# Substitutions in a minibinder against a Brevundimonas plasmid stabilization protein

The target is a plasmid stabilization protein from Brevundimonas.

Target sequence: MRVVFSRGCETDLEQIADHIAKDSPRRALSFVRELRVAARALAREPESRPKATFDPRIRRSVYGAYNLYYAVLPGELRFLAIIHGSRADDAVLFDLVKR

Starting binder: MSAAQRMVKLYKDFKEMAAQLEDDEQFVALLRLMHMVFRRAGIDEEGERIFKEREERVKNGEDPKEVLEDLFERLREYVKKRKAENGQ

Computed backbone of the complex, before any changes:
Amino acid sequence: MRVVFSRGCETDLEQIADHIAKDSPRRALSFVRELRVAARALAREPESRPKATFDPRIRRSVYGAYNLYYAVLPGELRFLAIIHGSRADDAVLFDLVKR
Amino acid sequence: MSAAQRMVKLYKDFKEMAAQLEDDEQFVALLRLMHMVFRRAGIDEEGERIFKEREERVKNGEDPKEVLEDLFERLREYVKKRKAENGQ
């Protein structure tokens, strides 16, 4: 199963790295790698995580303080967004659904 | 610490970090991280161009490790110049 990070998800990763790098550039780099590894690991059991309540086509996985949102497509696990749990309000999640 | 002094320390720290990397994804991630961190440290138009041109070279298929090594060579000159201009 192929793992794909959307353009929006890639932007999320860069913003997460930028935020952490204010304190530690080394931790920023390692944490983003951890997020990618965690995302790729979900491809082994792509339907193991709960569906998001706002859209049944989207699943949610938690890594640390962050939520990974992804869709299970034919032959592909597509990551749509990575959002800090404190920022997962209705407006942010509504923008994700409109994609 | 002055902006120029901060850039010298950042250069040294990132060079050490780069020595521990092994794959293209990591090299690309470091390039992008360095751009954001140096921008926050106050690079000018010349500094911004140094990063943007190398990001474009990677996008166009050049080996990310080689581009990153070239970045460190060019950035060393840039940081040295900024330190000299800032009056130390």
């Amino acid at each position: 199963m192929r793992v794909v990070f959307s353009r929006g998800c890639e932007t999320d990763l860069e913003q997460i790295a930028d935020h952490i790098a204010k304190d530690s550039p080394r931790r920023a780099l390692s944490f983003v790698r951890e997020l990618r590894v965690a995302a790729r690991a979900l491809a082994r059991e792509p339907e193991s995580r709960p569906k998001a309540t706002f859209d049944p086509r989207i699943r949610r996985s938690v890594y640390g303080a962050y939520n990974l949102y992804y869709a299970v497509l034919p032959g592909e696990l597509r990551f749509l967004a990575i959002i800090h749990g404190s920022r997962a309000d209705d407006a942010v999640l509504f923008d994700l659904v409109k994609r | 610490m002055s902006a120029a002094q901060r850039m010298v320390k950042l250069y040294k720290d990132f060079k050490e970090m780069a020595a521990q990397l092994e794959d293209d994804e990591q090299f690309v991630a470091l390039l992008r991280l360095m751009h954001m961190v140096f921008r926050r440290a106050g690079i000018d138009e010349e500094g911004e161009r140094i990063f943007k041109e190398r990001e474009e070279r990677v996008k166009n298929g050049e080996d990310p490790k080689e581009v990153l090594e070239d970045l460190f060579e060019r950035l060393r000159e840039y940081v040295k110049k900024r330190k000299a201009e800032n009056g130390q």

All structures and binding effects described here are computed, and none has been measured.

## Round 1: D13H+M17V

Both substitutions sit in binder helix 1, where Asp13 grazes target Arg26 and Met17 lies across target Pro25, Arg26 and Leu29. After D13H+M17V, predicted affinity is far lower than for the starting design, which remains the incumbent.

No reliable bound structure emerges. Short, branched valine probably cannot cover the surface that methionine does, although His13 may share the blame.

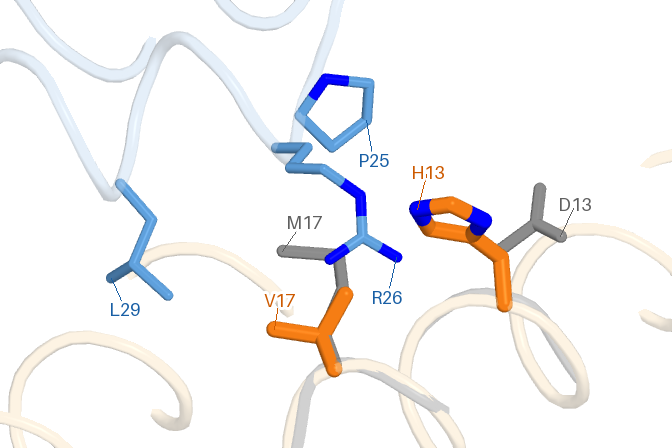
D13H+M17V overlaid on the incumbent's pose, with old side chains gray, new ones orange, and target Pro25, Arg26 and Leu29 blue. The close-ups each come from a single predicted structure, whose polar contacts are dashed; the discussion ignores those that don't recur across predictions.

## Round 2: M17Q+R40M

This round changes binder Met17 along with Arg40 in helix 2, which forms a salt bridge with target Asp18 and leans on target Lys22. Modelled binding by the variant trails that of the incumbent by a wide margin.

Its placement is uncertain. Glutamine makes a largely nonpolar contact polar, and methionine cannot pair with a carboxylate, so either could be responsible.

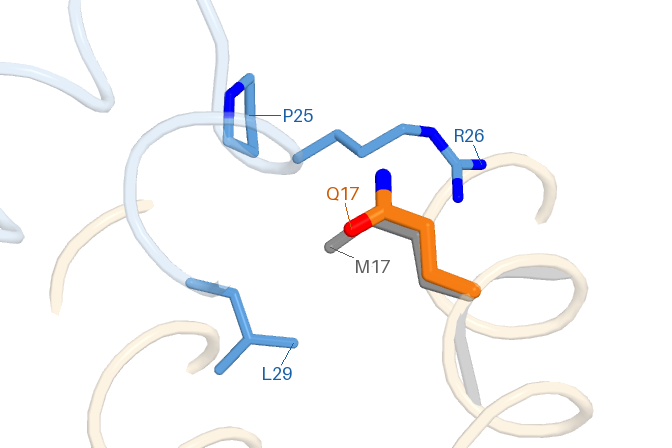
M17Q overlaid on the incumbent's pose beside target Pro25, Arg26 and Leu29.

## Round 3: Q26V+R40E

In binder helix 2, Gln26 rests against target Arg33, while binder Arg40 pairs with target Asp18. Variant Q26V+R40E comes out with a large predicted affinity loss.

There is no dependable pose to inspect. The likely problem is a glutamate facing the negative charge of target Asp18, but valine's effect cannot be separated out.

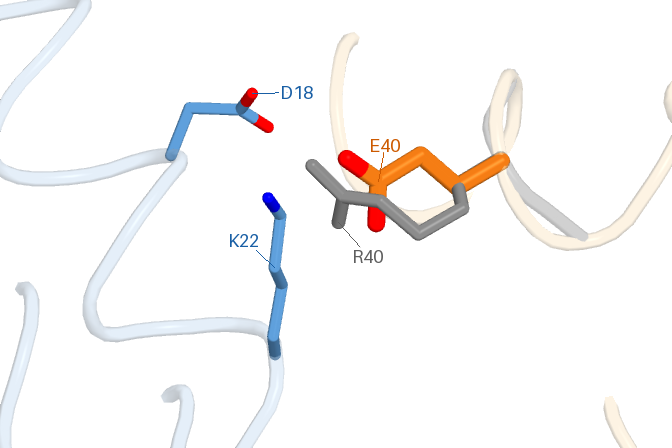
R40E superimposed on the incumbent's pose near target Asp18 and Lys22.

## Round 4: Q26W

Here only binder Gln26, the neighbor of target Arg33, changes. Introduced into the binder, Q26W gives a computed affinity that is severely compromised.

The variant finds no convincing position on the target. Tryptophan can stack against arginine, but its large, rigid ring may lack the room to do so here.

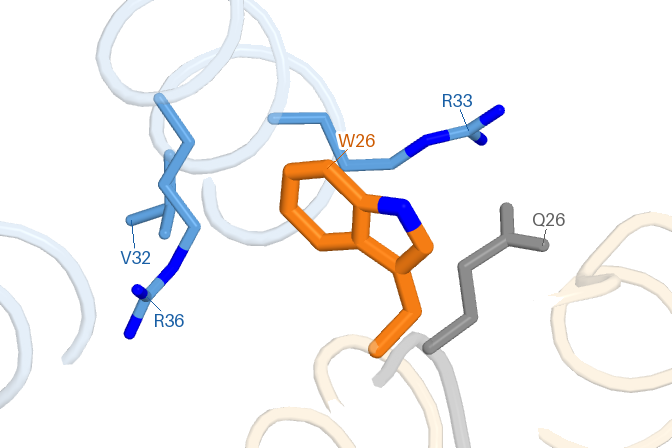
Q26W with target Val32, Arg33 and Arg36.

## Round 5: E25D+L33Y

Both positions are in binder helix 2. Glu25 touches target Arg36 and forms a salt bridge with the target's Arg40, while Leu33 nestles among target Ala17, Pro25, Ala28 and Leu29. After E25D+L33Y, the expected affinity is much lower.

The new contacts cannot be assigned. Tyrosine is plausibly too large and polar for that hydrophobic patch, and the shorter aspartate may reach the arginines poorly.

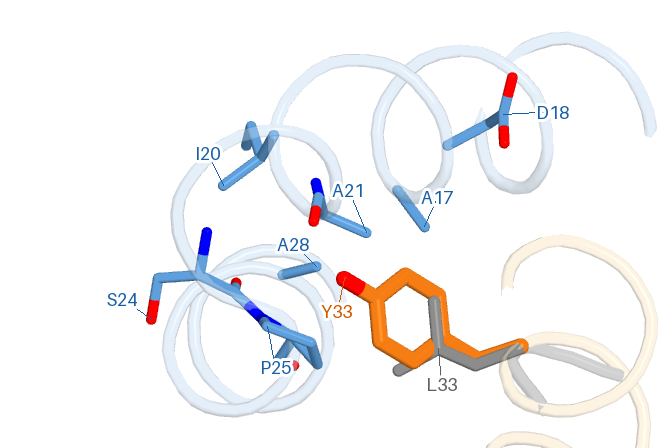
L33Y overlaid on the incumbent's pose, with target residues including Ala17, Ala21, Pro25 and Ala28.

## Round 6: D13P

Binder Asp13, in helix 1, makes only glancing contact with target Arg26. Predicted binding by the D13P variant falls far behind that of the incumbent.

No trustworthy complex results. Proline lacks the backbone NH needed for helical hydrogen bonding, so a distorted helix is a likelier cause than the lost contact.

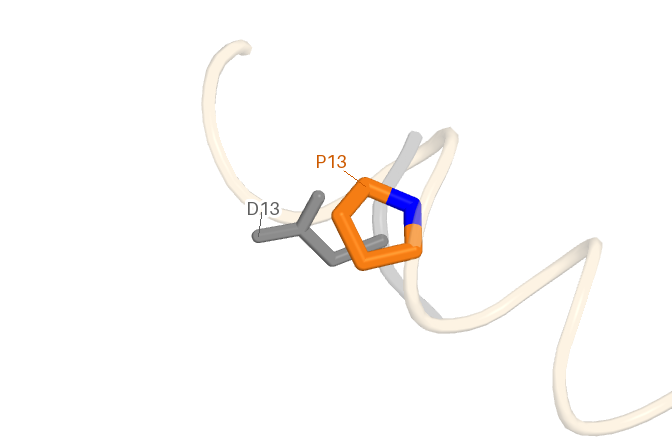
D13P superimposed on the incumbent's pose, with no target residue near enough to draw.

## Round 7: E16H

One turn further along binder helix 1, Glu16 also just brushes target Arg26. For variant E16H, the prediction is a steep affinity loss.

The binding mode is unresolved, and so light a contact does not explain the drop. Losing a negative charge near that arginine may matter.

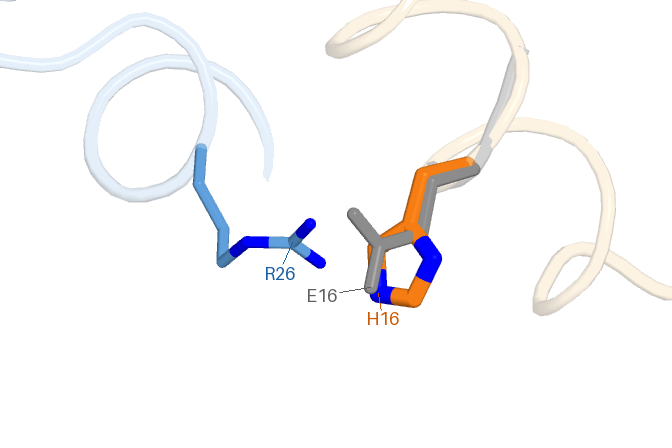
E16H overlaid on the incumbent's pose next to target Arg26.

## Round 8: A19G

Binder Ala19 sits near the end of helix 1 and has no persistent contact with the target. Introducing A19G improves the predicted affinity, and this variant becomes the incumbent.

Gly19 does not engage the target either, so contacts offer no explanation. Glycine might ease the turn into the following loop, but that is speculation.

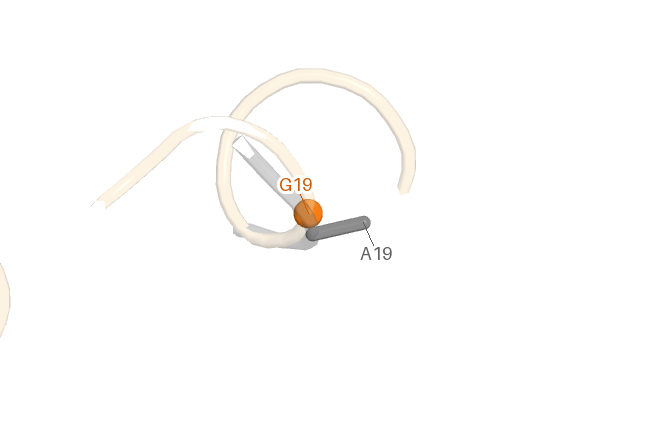
A19G, with no target residue within drawing range.

## Round 9: M17Q

With Gly19 carried forward, binder Met17 is now replaced alone at its contact with target Pro25, Arg26 and Leu29. After M17Q, computed affinity is far lower.

No clear pose is obtained, but this time the substitution is isolated. Glutamine is about as long as methionine, which suggests that the site needs hydrophobic character and that reach alone is insufficient.

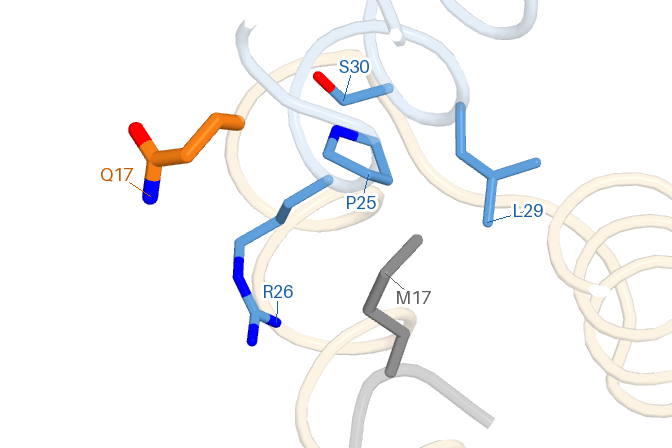
M17Q superimposed on the incumbent's pose by target Pro25, Arg26, Leu29 and Ser30.

## Round 10: R32K+M36L

On binder helix 2, Arg32 lies against target Glu14 and forms a salt bridge with it, while Met36 touches target Glu14 and Asp18. Modelled binding by R32K+M36L lags far behind that of the incumbent.

Lys32 keeps the salt bridge and Leu36 still meets target Asp18, but both lose their close packing against target Glu14. Shape seems to matter beyond charge and hydrophobicity, though neither substitution is tested alone.

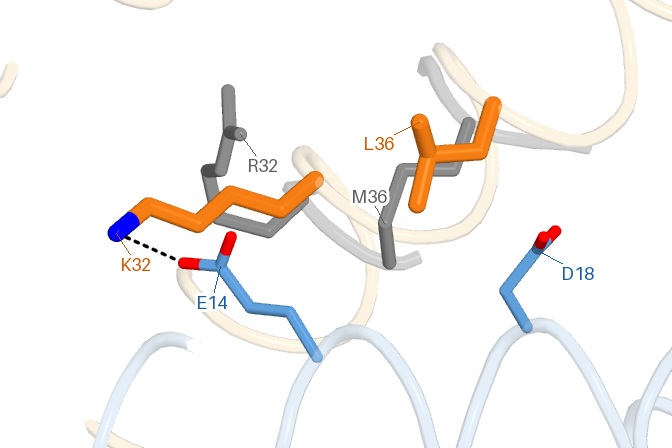
R32K+M36L with target Glu14 and Asp18.

## Round 11: Q20E+Q26D

Binder Gln20, at the end of helix 1, hydrogen bonds to target Arg26, and binder Gln26 contacts target Arg33. Variant Q20E+Q26D yields a predicted affinity gain and takes over as the incumbent.

Both contacts become salt bridges, and binder Arg40 adds a hydrogen bond to the backbone of target Asp18. Better charge complementarity is the probable reason, with each acid's share unknown.

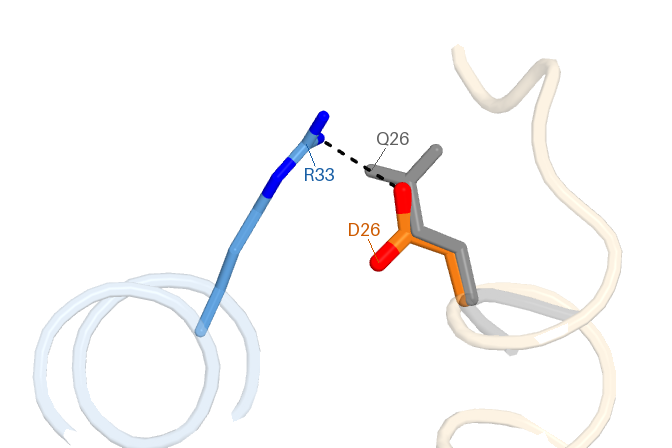
Q26D beside target Arg33.

## Round 12: D13E+D26Q

In the incumbent, binder Asp13 has no lasting target contact, while binder Asp26 pairs with target Arg33. Introduced together, D13E+D26Q give an improved computed affinity, and both are carried forward.

Glu13 reaches target Pro25, Gln26 trades the salt bridge for packing against target Arg33, and binder Leu30 now meets target Leu29. Glutamate's extra length and stronger helix preference may help. The salt bridge at binder position 26 appears dispensable in this combination.

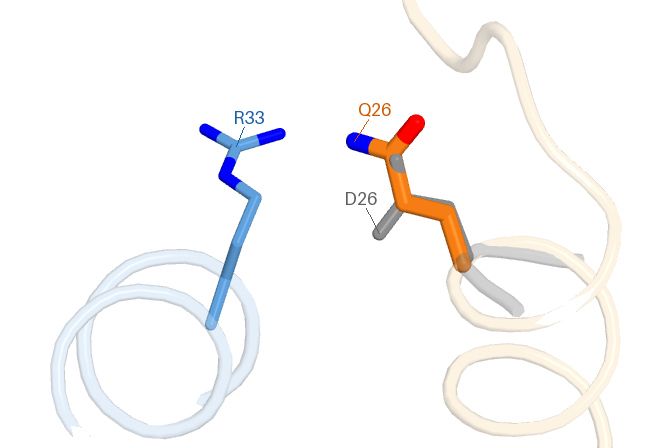
D26Q beside target Arg33.

## Round 13: F14I+L30R

Binder Phe14, in helix 1, rests on target Pro25, and binder Leu30, in helix 2, on target Leu29. After F14I+L30R, predicted affinity is much lower.

The binder adopts a different pose, with Ile14 against target Phe54 and Ile58 and Arg30 lacking a regular partner. Removing an aromatic ring while putting a charge into a nonpolar contact probably undermines the original site.

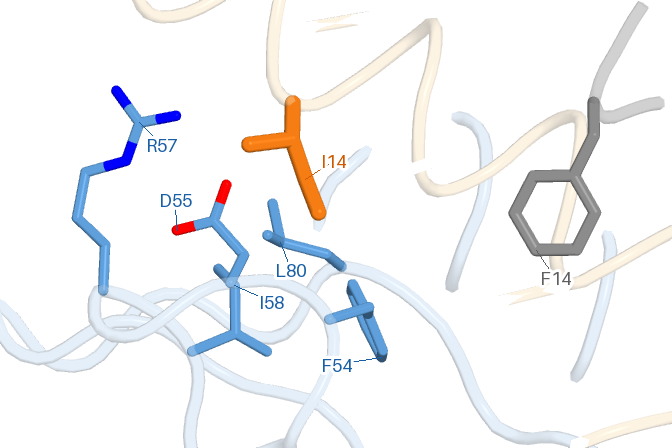
F14I with the incumbent laid onto the variant's pose, near target Phe54, Asp55, Arg57, Ile58 and Leu80.

## Round 14: E13R+E20R

In binder helix 1, Glu13 touches target Pro25 and Glu20 forms a salt bridge with target Arg26. Binding by E13R+E20R is expected to fall far short of the incumbent's.

The variant cannot be placed reliably. Reversing both charges presumably turns attraction to target Arg26 into repulsion.

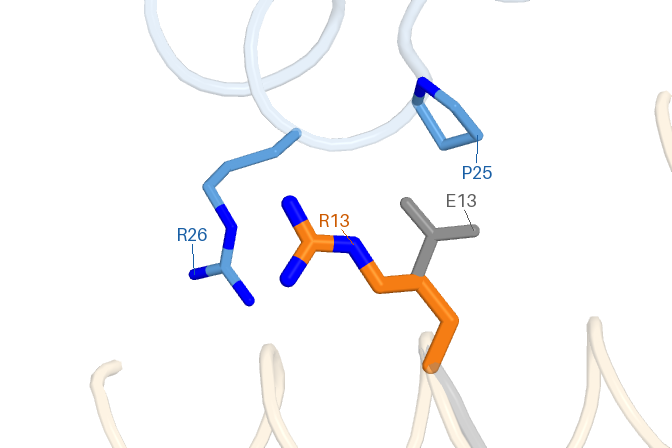
E13R overlaid on the incumbent's pose near target Pro25 and Arg26.

## Round 15: L30Y+V37M

In binder helix 2, Leu30 contacts target Leu29 and Val37 only skims target Ala21. Variant L30Y+V37M shows a large loss in modelled affinity.

Its bound arrangement is uncertain. Both replacements are larger, so crowding at the interface or within the binder is a reasonable guess.

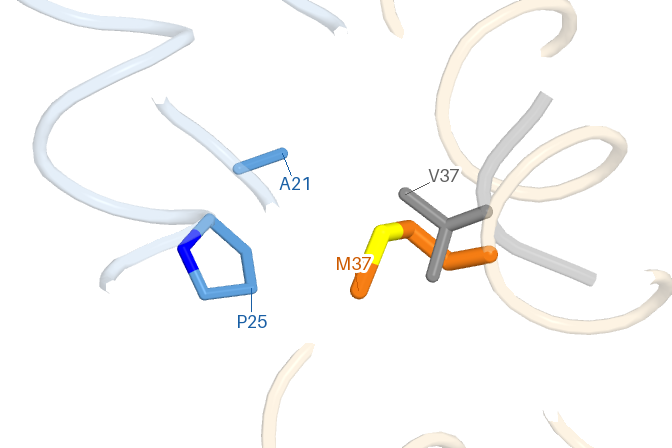
V37M with target Ala21 and Pro25.

## Round 16: F14Y+L33W

Binder Phe14 and Leu33 both meet target Pro25, with Leu33 also covering target Ala17, Ala28 and Leu29. Introducing F14Y+L33W badly compromises the predicted affinity.

No credible pose is found. As with tyrosine in round 5, a big ring at binder position 33 may overfill the patch, although the new hydroxyl on Tyr14 could also hurt.

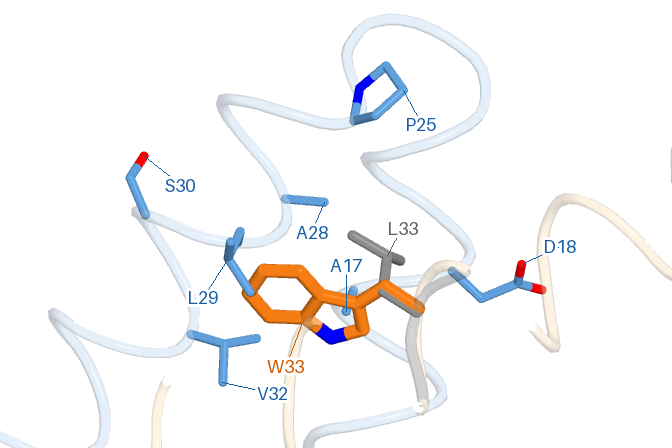
L33W superimposed on the incumbent's pose, with target residues including Ala17, Pro25, Ala28 and Leu29.

## Round 17: E20Q+L21A

Binder Glu20 pairs with target Arg26, and Leu21, in the binder's adjoining loop, touches target Leu29. After E20Q+L21A, computed affinity is about the same, and the incumbent stays.

Gln20 keeps a hydrogen bond to target Arg26, while Ala21 loses regular contact. The salt bridge and the loop contact seem to be modest contributors, unless the substitutions offset each other.

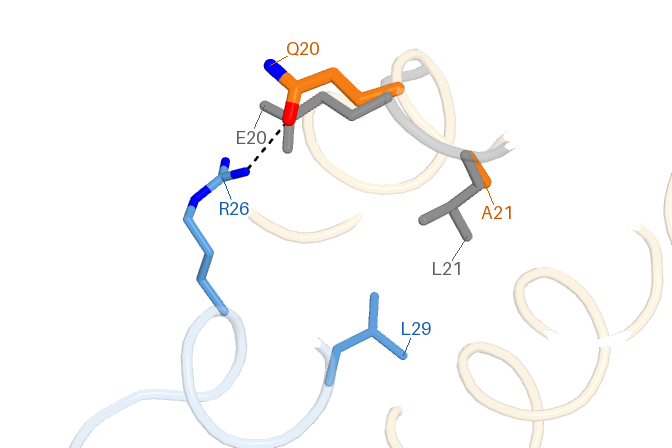
E20Q+L21A with target Arg26 and Leu29.

## The resulting design

The best design is the round 12 variant, which differs from the start by D13E+A19G+Q20E. It is predicted to bind far better than the starting binder, and its interface is modelled with confidence.

Final binder: MSAAQRMVKLYKEFKEMAGELEDDEQFVALLRLMHMVFRRAGIDEEGERIFKEREERVKNGEDPKEVLEDLFERLREYVKKRKAENGQ

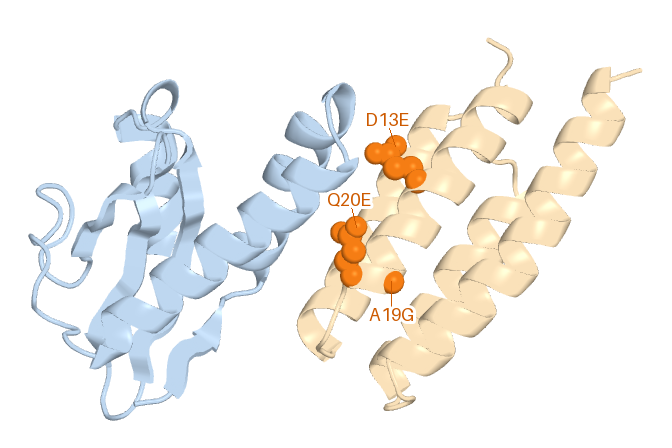
The final complex, with the target pale blue, the binder pale orange and the D13E+A19G+Q20E positions as orange spheres.

## What this target wants

The predictions favor a closely fitted hydrophobic center around target Pro25 and Leu29, supplied by binder Phe14, Met17, Leu30 and Leu33. The clearest case is for a long, nonpolar side chain at position 17. Support for phenylalanine at 14 and leucines at 30 and 33 comes from paired substitutions.

Around that center, they favor complementary charges. Binder Glu16 and Glu20 pair with target Arg26, and binder Glu25 with target Arg36 and Arg40. On the target's acidic side, binder Arg32 and Arg40 pair with target Glu14 and Asp18 respectively, with binder Met36 lying against both acids. Elsewhere on the binder, glutamate suits position 13 and glycine position 19, while 20 accepts glutamate or glutamine, 26 accepts glutamine or aspartate, and 21 appears forgiving.

The predictions argue against reversing the interface charges, adding polarity to the center, or placing bulky aromatics at binder positions 26, 30 and 33. They also disfavor proline at 13, histidine at 16, and even the conservative-looking pair of lysine at 32 and leucine at 36.